# Mutational analysis of a minibinder against a tail assembly chaperone E/41/14-like protein

The surface that the binder covers on its target, a tail assembly chaperone E/41/14-like protein, has two parts: a largely nonpolar helical patch, and an extended tail rich in proline, alanine and basic residues. The binder is a 93-residue miniprotein built from β-strands.

Target sequence: MANLLKGEVPLILSDKREFTLVFDMDALIEAEGVYRKPMHVMAADASAGFMGATRAMLFGALQAHHPGVSLKDVSEMLKGDTLAITEALTKALDQSMPPPAKASAGGKAAVAPRPGRTSGANGAKRSSTRTASGG

Starting binder sequence: SNFYYVDKKEWDDFEIDFAKEGLTARAKIFAKDGNMSSIKNVQEVWVHKDKVYFIAKDKNGELELYELPLKDHYFLIRMSNGESVVLPPPEDQ

Computed backbone of the complex, before any changes:
């Protein structure tokens, strides 16, 4: 059984095979060794749907509990279970990334420095230099 | 899902108040030195004077402020509606 205190996440494939994912520093090193790009690039690429990045991250996340799984095996897993894999990888990465140190809490959080522009009329404001390809 | 990339020239105007839009967000933060962190239940994000600020709620619903440098940090922010924001853009990737 996956242990959440260790950042372990279960992955169950459509053929009922069970895996335990953990995305610790060793998993990151293994994934970067496969993908040959920094983790932030790989994470962004995986989020954008680049299957090479997803494969590398899954490979890395499998090594702690499943060291015998090859890249070819991971490629085969992705052919039928991409959604389940993506969801499990997201959880594993999130559980392996502790929160940063807080700057403040409570009422003092509301007085943090802000941009000089008015934000009260609009609840959300985003800047983009390009349109997303999917729409 | 859609991805929105924020150019460095536009950072001083960048802010999103997720709570006012009825949304929440999660942020993944990747430092050049290899440090990785995440913030759950993000209510608001903005950039000011080379820093990124997050207001989030902890598990008890209390507000928390996070202050992180823009320099040598990459932020991937996923909203509850499935959209994502990337700071800084991977323009040289």
């Amino acid at each position: 059984m996956a242990n959440l205190l260790k950042g372990e996440v279960p992955l169950i494939l459509s053929d009922k095979r069970e895996f335990t994912l953990v995305f610790d520093m060793d998993a990151l090193i293994e994934a970067e060794g496969v993908y040959r790009k920094p983790m932030h690039v790989m994470a962004a690429d995986a989020s954008a749907g680049f299957m090479g990045a997803t494969r590398a991250m899954l490979f890395g996340a499998l090594q702690a509990h499943h060291p015998g799984v090859s890249l070819k095996d991971v490629s085969e897993m992705l052919k039928g279970d991409t959604l389940a894999i993506t969801e499990a990888l997201t959880k594993a990465l999130d559980q392996s990334m502790p929160p940063p140190a807080k700057a403040s809490a409570g009422g003092k959080a509301a007085v943090a420095p802000r941009p000089g522009r008015t934000s009260g009329a609009n609840g959300a404001k985003r800047s983009s230099t390009r349109t997303a390809s999917g729409g | 899902s859609n991805f929105y990339y924020v150019d460095k020239k536009e950072w001083d105007d960048f802010e999103i108040d997720f709570a006012k839009e009825g949304l929440t967000a999660r942020a993944k933060i990747f430092a050049k030195d290899g440090n990785m962190s995440s913030i759950k239940n993000v209510q608001e994000v903005w950039v000011h004077k080379d820093k990124v600020y997050f207001i989030a709620k902890d598990k008890n619903g209390e507000l928390e402020l996070y202050e992180l440098p823009l320099k040598d940090h990459y932020f991937l922010i996923r909203m509850s509606n499935g959209e994502s924001v990337v700071l800084p853009p991977p323009e040289d990737q």

All structures and effects described here are computed rather than measured, and real binding may differ. Each binder mutant is made from, and compared with, the parent, meaning the best design up to that point.

## 1. Ser38 and Met79

The binder receives tyrosine in place of Ser38 and tryptophan in place of Met79. Ser38, on strand 4, pairs its backbone with target Met97 and Pro98 and makes a further hydrogen bond to the Met97 backbone. Met79 grazes target Arg126.

Predicted affinity decreases, and the starting design remains the parent. Tyr38 hydrogen-bonds to target Asp94 and lies against Met97 but no longer bonds to that backbone, possibly a poor exchange. Trp79 finds no stable partner, and contacts with target Thr129 disappear.

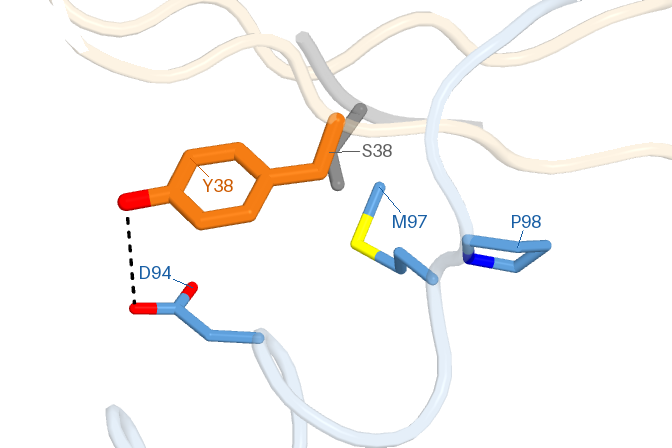
Tyrosine in place of Ser38 near target Asp94, Met97 and Pro98, with the old side chain gray, the new one orange and the target residues blue. Dashes in these pictures mark polar contacts in a single prediction; the discussion ignores those that don't recur across predictions.

## 2. Lys28

This mutant has arginine in place of Lys28, a strand 3 residue resting against Leu93 and Met97 of the target.

It is predicted to bind better and becomes the parent. Arg28 keeps both contacts and adds a salt bridge to target Asp94, which binder Arg26 now also touches. The longer side chain probably reaches the carboxylate while its aliphatic stem still covers the nonpolar patch.

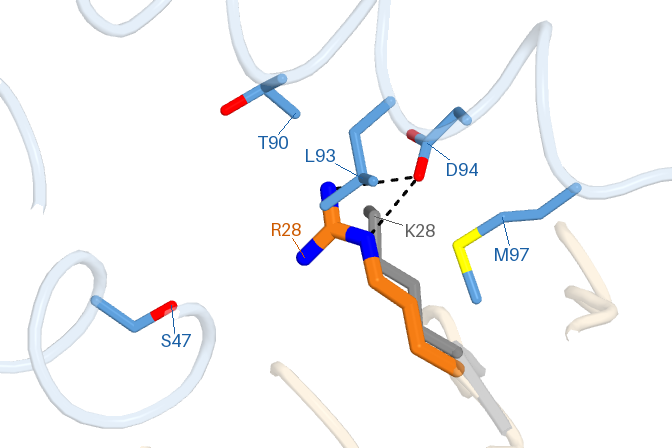
Arginine in place of Lys28, with target Thr90, Leu93, Asp94 and Met97.

## 3. Arg26, Phe30 and Arg78

The mutations are glutamine in place of Arg26, methionine in place of Phe30 and isoleucine in place of Arg78. Arg26 forms a salt bridge with target Asp94, Phe30 covers target Met39, His40 and Met97, and Arg78 brushes target Ser47.

The combination is disfavored by the calculation and is dropped. Gln26 loses the salt bridge, Met30 misses target Met97, and Ile78 has no lasting contact. Although binder Lys40 now pairs with target Asp94, this may not offset losing the original bridge and the broad aromatic ring.

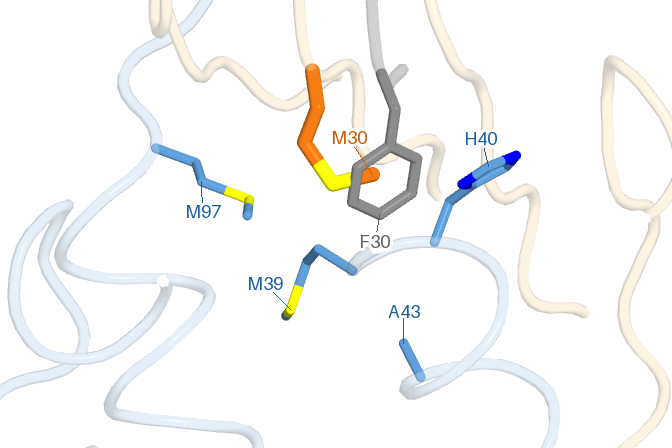
Methionine in place of Phe30, with target Met39, His40, Ala43 and Met97.

## 4. Glu10

Lysine is introduced in place of Glu10, a loop residue that skims target Ala124, Ser127 and Ser128.

Predicted affinity is essentially unchanged, and the parent stays. The binder repositions, and Lys10 makes no consistent contact, suggesting that charge matters little here.

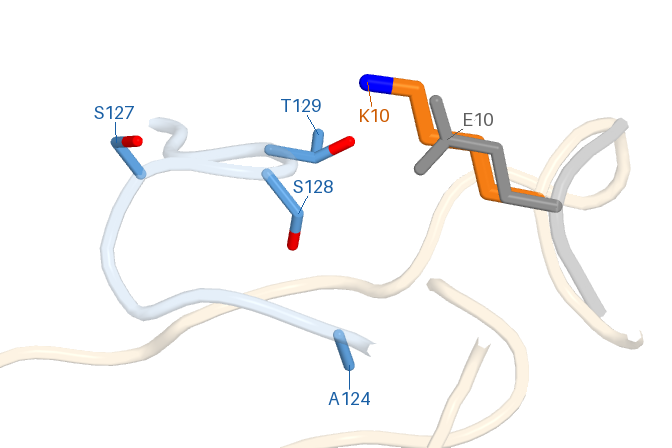
Lysine in place of Glu10, with target Ala124, Ser127, Ser128 and Thr129.

## 5. Phe14

The mutant carries serine in place of Phe14, a loop residue without a stable target contact.

The predicted effect is neutral, so Phe14 is retained. Ser14 does not engage the target either, and the ring appears to contribute little to the interface.

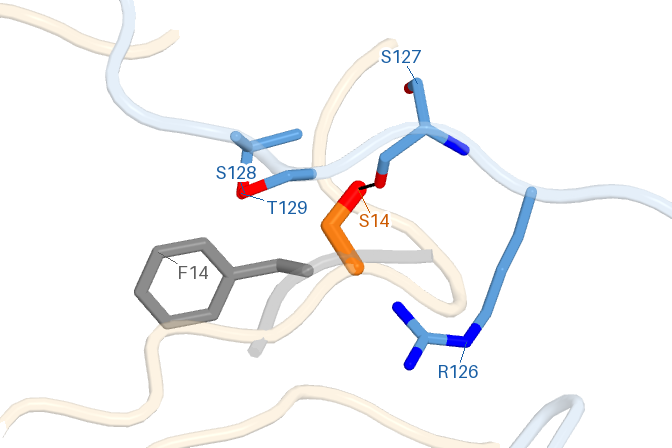
Serine in place of Phe14, with target Arg126 through Thr129.

## 6. Tyr4, Tyr74 and Met79

Here the binder has isoleucine in place of Tyr4, glutamine in place of Tyr74 and histidine in place of Met79. Of the original residues, only Tyr74, on strand 8, consistently meets the target, at His40.

These mutations are expected to reduce affinity and are not kept. Ile4 touches target Thr131, Gln74 hydrogen-bonds to target His40, and His79 grazes target Arg130. A flexible amide may serve less well than an aromatic ring beside the histidine, although no mutation is tested separately.

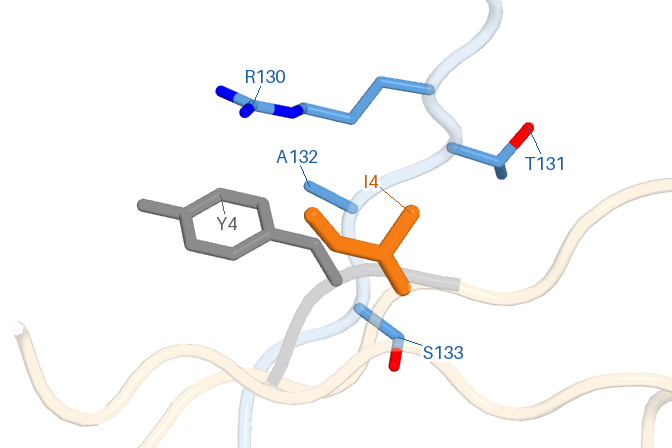
Isoleucine in place of Tyr4, with target Arg130 through Ser133.

## 7. Phe3 and Glu15

Isoleucine in place of Phe3 is combined with arginine in place of Glu15. Phe3, on strand 1, lies on the target helix at Ala44, Ser47 and Ala48. Glu15, on strand 2, touches target Arg117.

Predicted affinity increases, and both mutations pass into the new parent. Ile3 sits on target Ala48, while Arg15 lies against target Arg114 and Pro115 despite the like charge. A compact, branched side chain may suit the alanine-rich helix, but this comparison alone cannot apportion the gain.

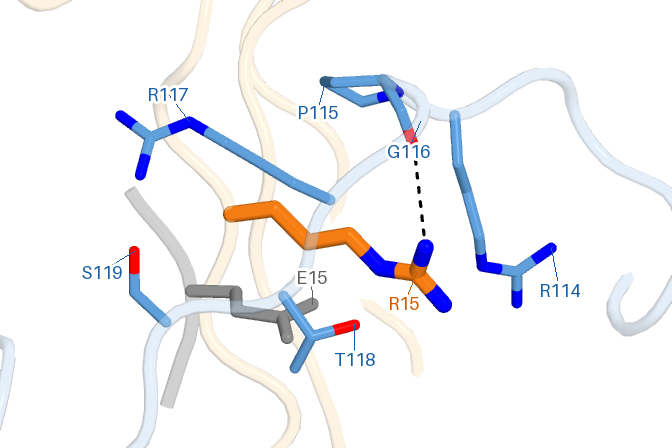
Arginine in place of Glu15, with target Arg114, Pro115 and Arg117.

## 8. Arg15

Glutamate returns in place of Arg15, which contacts target Arg114 and Pro115.

The mutant is predicted to bind about equally well, and the parent keeps Arg15. In a shifted pose, Glu15 only skims the tail and binder Glu21 pairs with target Arg130. Tolerance of this reversal points to Ile3 as the likelier source of the preceding gain.

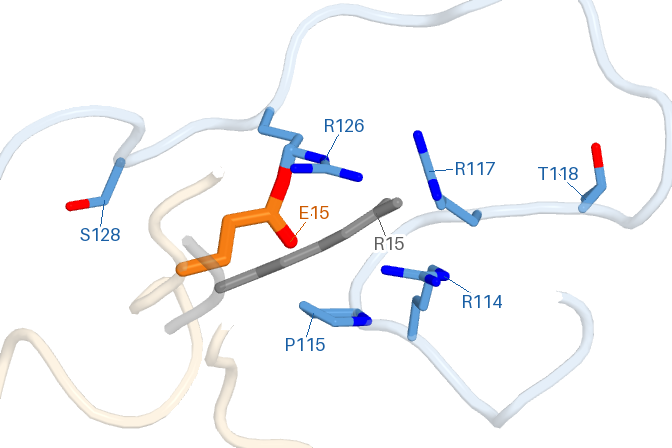
Glutamate in place of Arg15, with target Arg114, Pro115, Arg117 and Ser128.

## 9. Val47, Asn60 and Arg78

The binder takes isoleucine in place of Val47, aspartate in place of Asn60 and valine in place of Arg78. Val47 and Arg78 lightly touch target Pro115 and Ser47, respectively, while the loop residue Asn60 has no regular partner.

The calculation shows no preference, leaving the parent as it is. Ile47 and Val78 remain marginal and Asp60 stays unengaged, which probably explains the indifference.

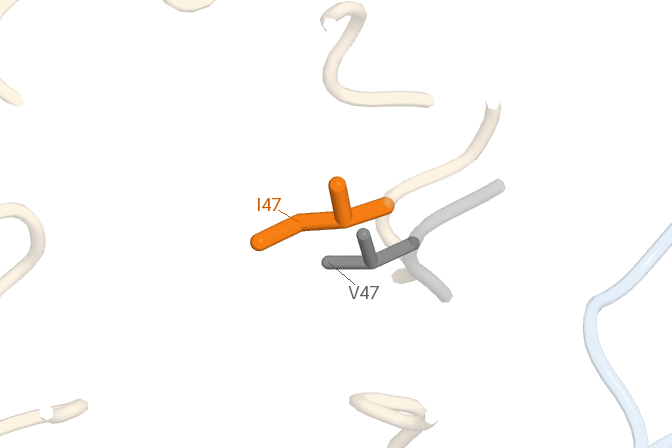
Isoleucine in place of Val47, with no target residue near enough to draw.

## 10. His73 and Pro88

This mutant has asparagine in place of His73, on strand 8, and glutamate in place of Pro88, in a loop. Neither original residue holds a target contact.

No appreciable change in affinity is expected, and neither mutation is adopted. The new side chains also stay clear of the target. An added hydrogen bond from binder Arg28 to the backbone of target Thr90 brings no evident benefit.

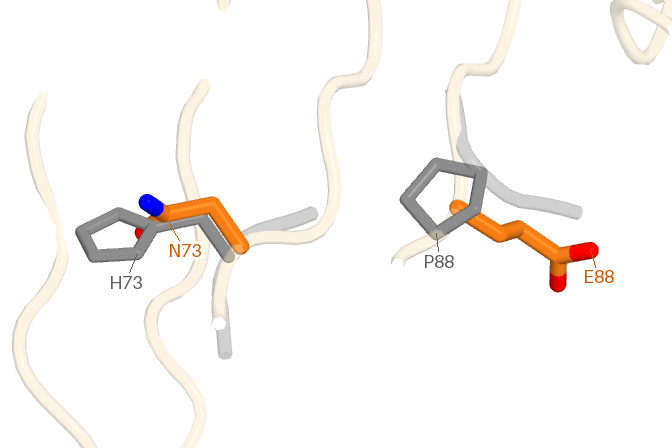
Asparagine in place of His73 and glutamate in place of Pro88, with no target residue within drawing range.

## 11. Glu21, Met36 and Glu67

The mutations are leucine in place of Glu21, glycine in place of Met36 and lysine in place of Glu67. Glu21 touches target Ala121, Met36 on strand 4 nestles against target Leu28 and Met97, and Glu67 grazes target Ala103.

Predicted affinity decreases sharply, and the set is discarded. The binder moves, Leu21 has no stable contact, Lys67 stays peripheral, and Gly36 merely brushes target Ser96 through Pro98. Glycine removes hydrophobic packing and can loosen a strand, making it a plausible but unproven cause.

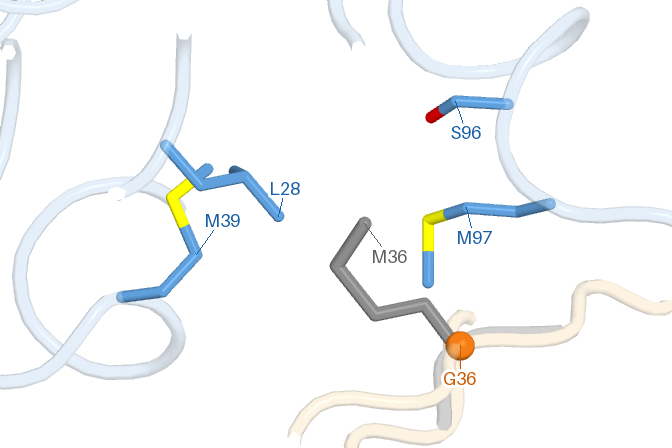
Glycine in place of Met36, with target Leu28, Met39, Ser96 and Met97.

## 12. Asn60 and Val85

Aspartate in place of Asn60 is paired with isoleucine in place of Val85, on strand 9. Neither position reliably reaches the target in the parent.

The predicted effect is negligible, and the parent stands. The contacts do not change, as is reasonable for conservative mutations outside the interface.

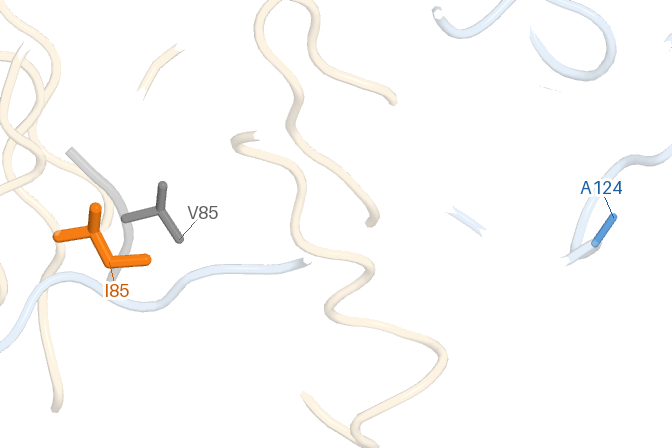
Isoleucine in place of Val85, with target Ala124.

## 13. Arg15, Phe30 and Glu64

The binder carries tryptophan in place of Arg15, tyrosine in place of Phe30 and lysine in place of Glu64. Arg15 meets target Arg114 and Pro115, and Phe30 covers target Met39, His40, Ala43 and Met97. Glu64, on strand 7, forms a salt bridge with target Lys102.

This mutant is predicted to bind far worse and is set aside. Trp15 and Tyr30 keep their predecessors' packing partners, but Lys64 loses the salt bridge. The pose changes, and backbone bonds break between binder Ser38 and target Met97 and between binder Leu65 and target Ala103. Repulsion from target Lys102 may displace the tail, though the added bulk at positions 15 and 30 could also contribute.

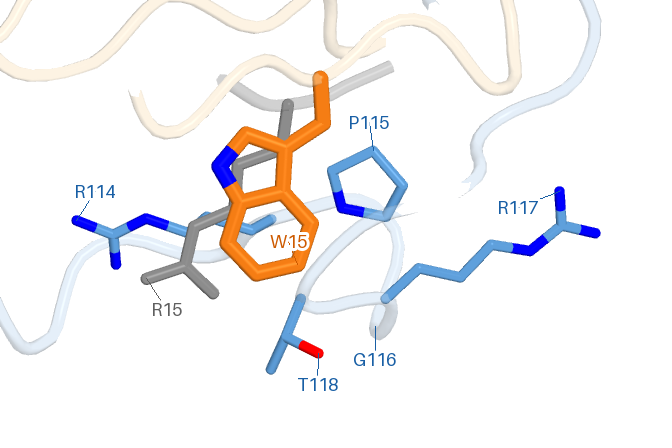
Tryptophan in place of Arg15, with target Arg114, Pro115 and Arg117.

## 14. Pro88

The sole mutation is glutamate in place of Pro88, a loop residue with no persistent target contact.

Predicted affinity holds level, and the parent is unchanged. Glu88 forms a salt bridge with target Arg130, but an ion pair near the presumably mobile end of the tail may be worth little.

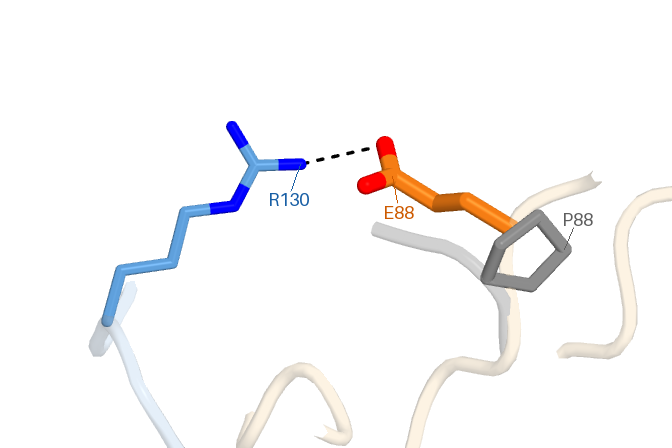
Glutamate in place of Pro88, with target Arg130.

## 15. Glu21, Arg78 and Pro88

This mutant combines leucine in place of Glu21, valine in place of Arg78 and glutamate in place of Pro88. Glu21 rests on target Ala121, Arg78 skims target Ser47, and Pro88 is unengaged.

The combination is favored by the calculation and becomes the parent. With the binder repositioned, Val78 settles against target Ser47 and Glu88 hydrogen-bonds to target His40, while Leu21 has no stable partner. Closer engagement of this helix may explain the gain. Val78 appears in neutral mutant 9 and Glu88 is neutral alone, so the benefit may depend on the combination. The presence of Leu21 also makes it a less likely cause of the loss in mutant 11.

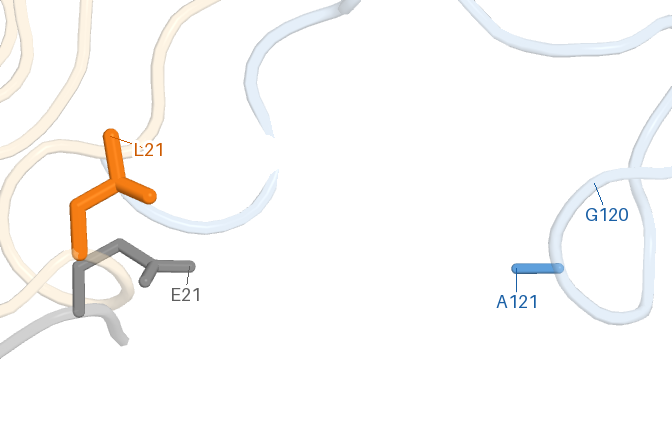
Leucine in place of Glu21, with target Gly120 and Ala121.

## 16. Gly34 and Val86

The binder receives tryptophan in place of Gly34, on strand 4, and leucine in place of Val86, on strand 9. Gly34 just reaches target Met25, and Val86 grazes target His40 and Ala44.

The predicted effect is negative, and both mutations are dropped. Trp34 spreads over target Met25, Leu28, Ile29 and Glu32, while Leu86 remains marginal. The pose changes, however, and binder Glu88 loses its bond to target His40. The extra bulk may gain local contact at the expense of overall fit.

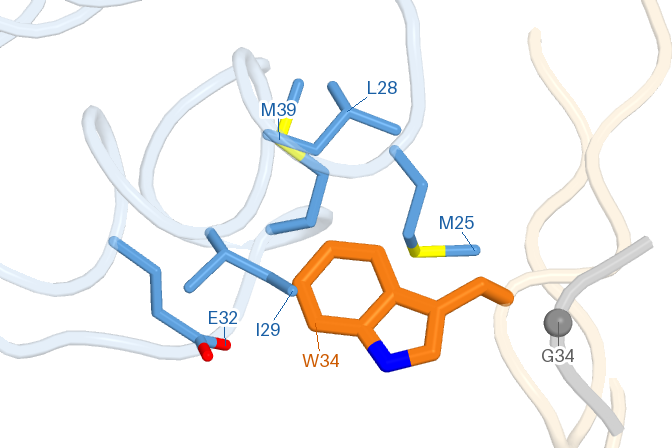
Tryptophan in place of Gly34, with target Met25, Leu28, Ile29 and Glu32.

## 17. Ser1 and Leu76

Valine in place of Ser1 accompanies tryptophan in place of Leu76. Ser1 brushes target Ala48, and Leu76, on strand 8, sits against target Ala43 and Ala44.

The pair is expected to reduce affinity greatly, so the parent is kept. Val1 scarcely meets the target. Trp76 reaches target Ala43, Ala44 and Ser47, but the binder shifts, pulling its Ile3 off target Ala44 and Ala48 and its Arg28 off target Leu93. The indole is probably too large for this close-fitting helix face.

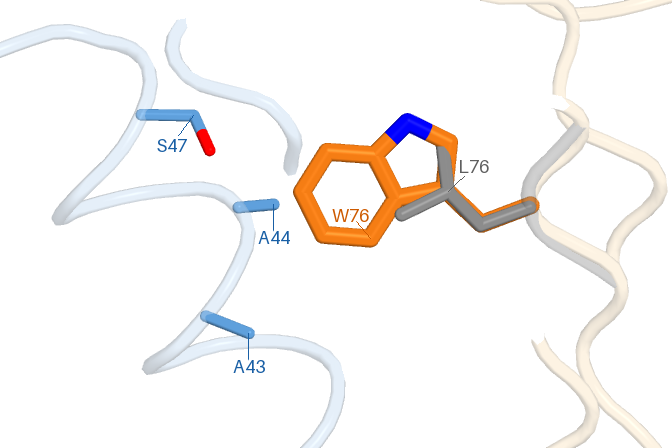
Tryptophan in place of Leu76, with the parent superimposed on the new pose beside target Ala43, Ala44 and Ser47.

## 18. Val47

The mutant has isoleucine in place of Val47, a strand 5 residue in glancing contact with target Pro115.

Predicted affinity is about the same, and Val47 stays. The pose adjusts and binder Arg15 picks up target Pro115 and Thr118, but Ile47 remains peripheral, so its extra carbon probably adds little.

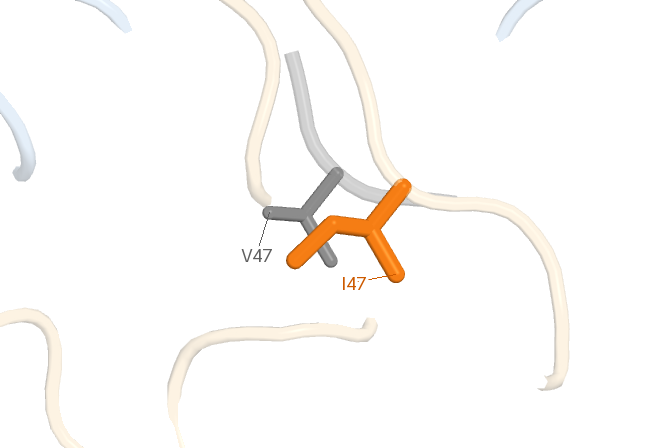
Isoleucine in place of Val47, with no target residue close enough to show.

## The resulting design and the target's preferences

The best design is mutant 15, which is predicted to bind far better than the starting binder and has a confidently modelled interface. It carries Ile3, Arg15, Leu21, Arg28, Val78 and Glu88.

Final binder sequence: SNIYYVDKKEWDDFRIDFAKLGLTARARIFAKDGNMSSIKNVQEVWVHKDKVYFIAKDKNGELELYELPLKDHYFLIVMSNGESVVLEPPEDQ

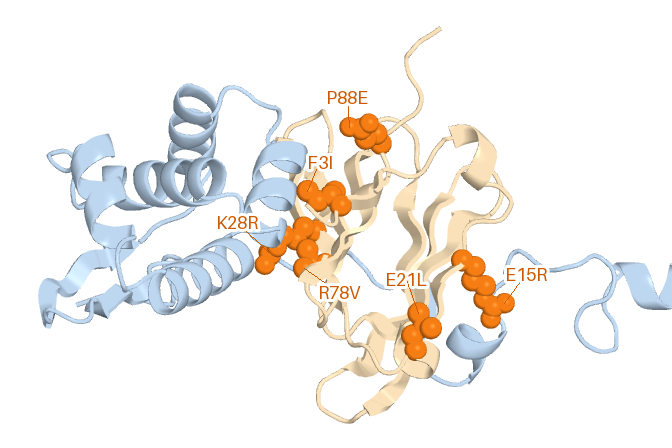
The whole final complex, with the target pale blue, the binder pale orange and the side chains that differ from the start as orange spheres.

On the helical patch, the predictions favor close-fitting nonpolar side chains. Binder Phe30 and Met36 together cover target Leu28, Met39, His40 and Met97, and the aliphatic binder residues Ile3, Leu76 and Val78 line the target helix from Ala43 to Ala48. Binder Tyr74 and Glu88 give target His40 an aromatic neighbor and a hydrogen bond. Target Asp94 is met by positive charge from binder Arg26 and Arg28, the latter being the only gain obtained with a single mutation.

Along the tail, the favored designs preserve backbone pairing through binder Ser38, Leu63 and Leu65. They also keep the aromatic binder residues Trp46 and Tyr66 against the proline-rich stretches, and the acidic Glu44 and Glu64 opposite target Arg114 and Lys102. Contacts near the tail's far end seem dispensable.

The predictions disfavor mutants that put bulky aromatics at binder positions 34, 38 or 76, remove the side chain at 36, replace the rings at 30 or 74, or reverse the charge at 64. Each of these cautions is inferred from a mutant carrying more than one mutation.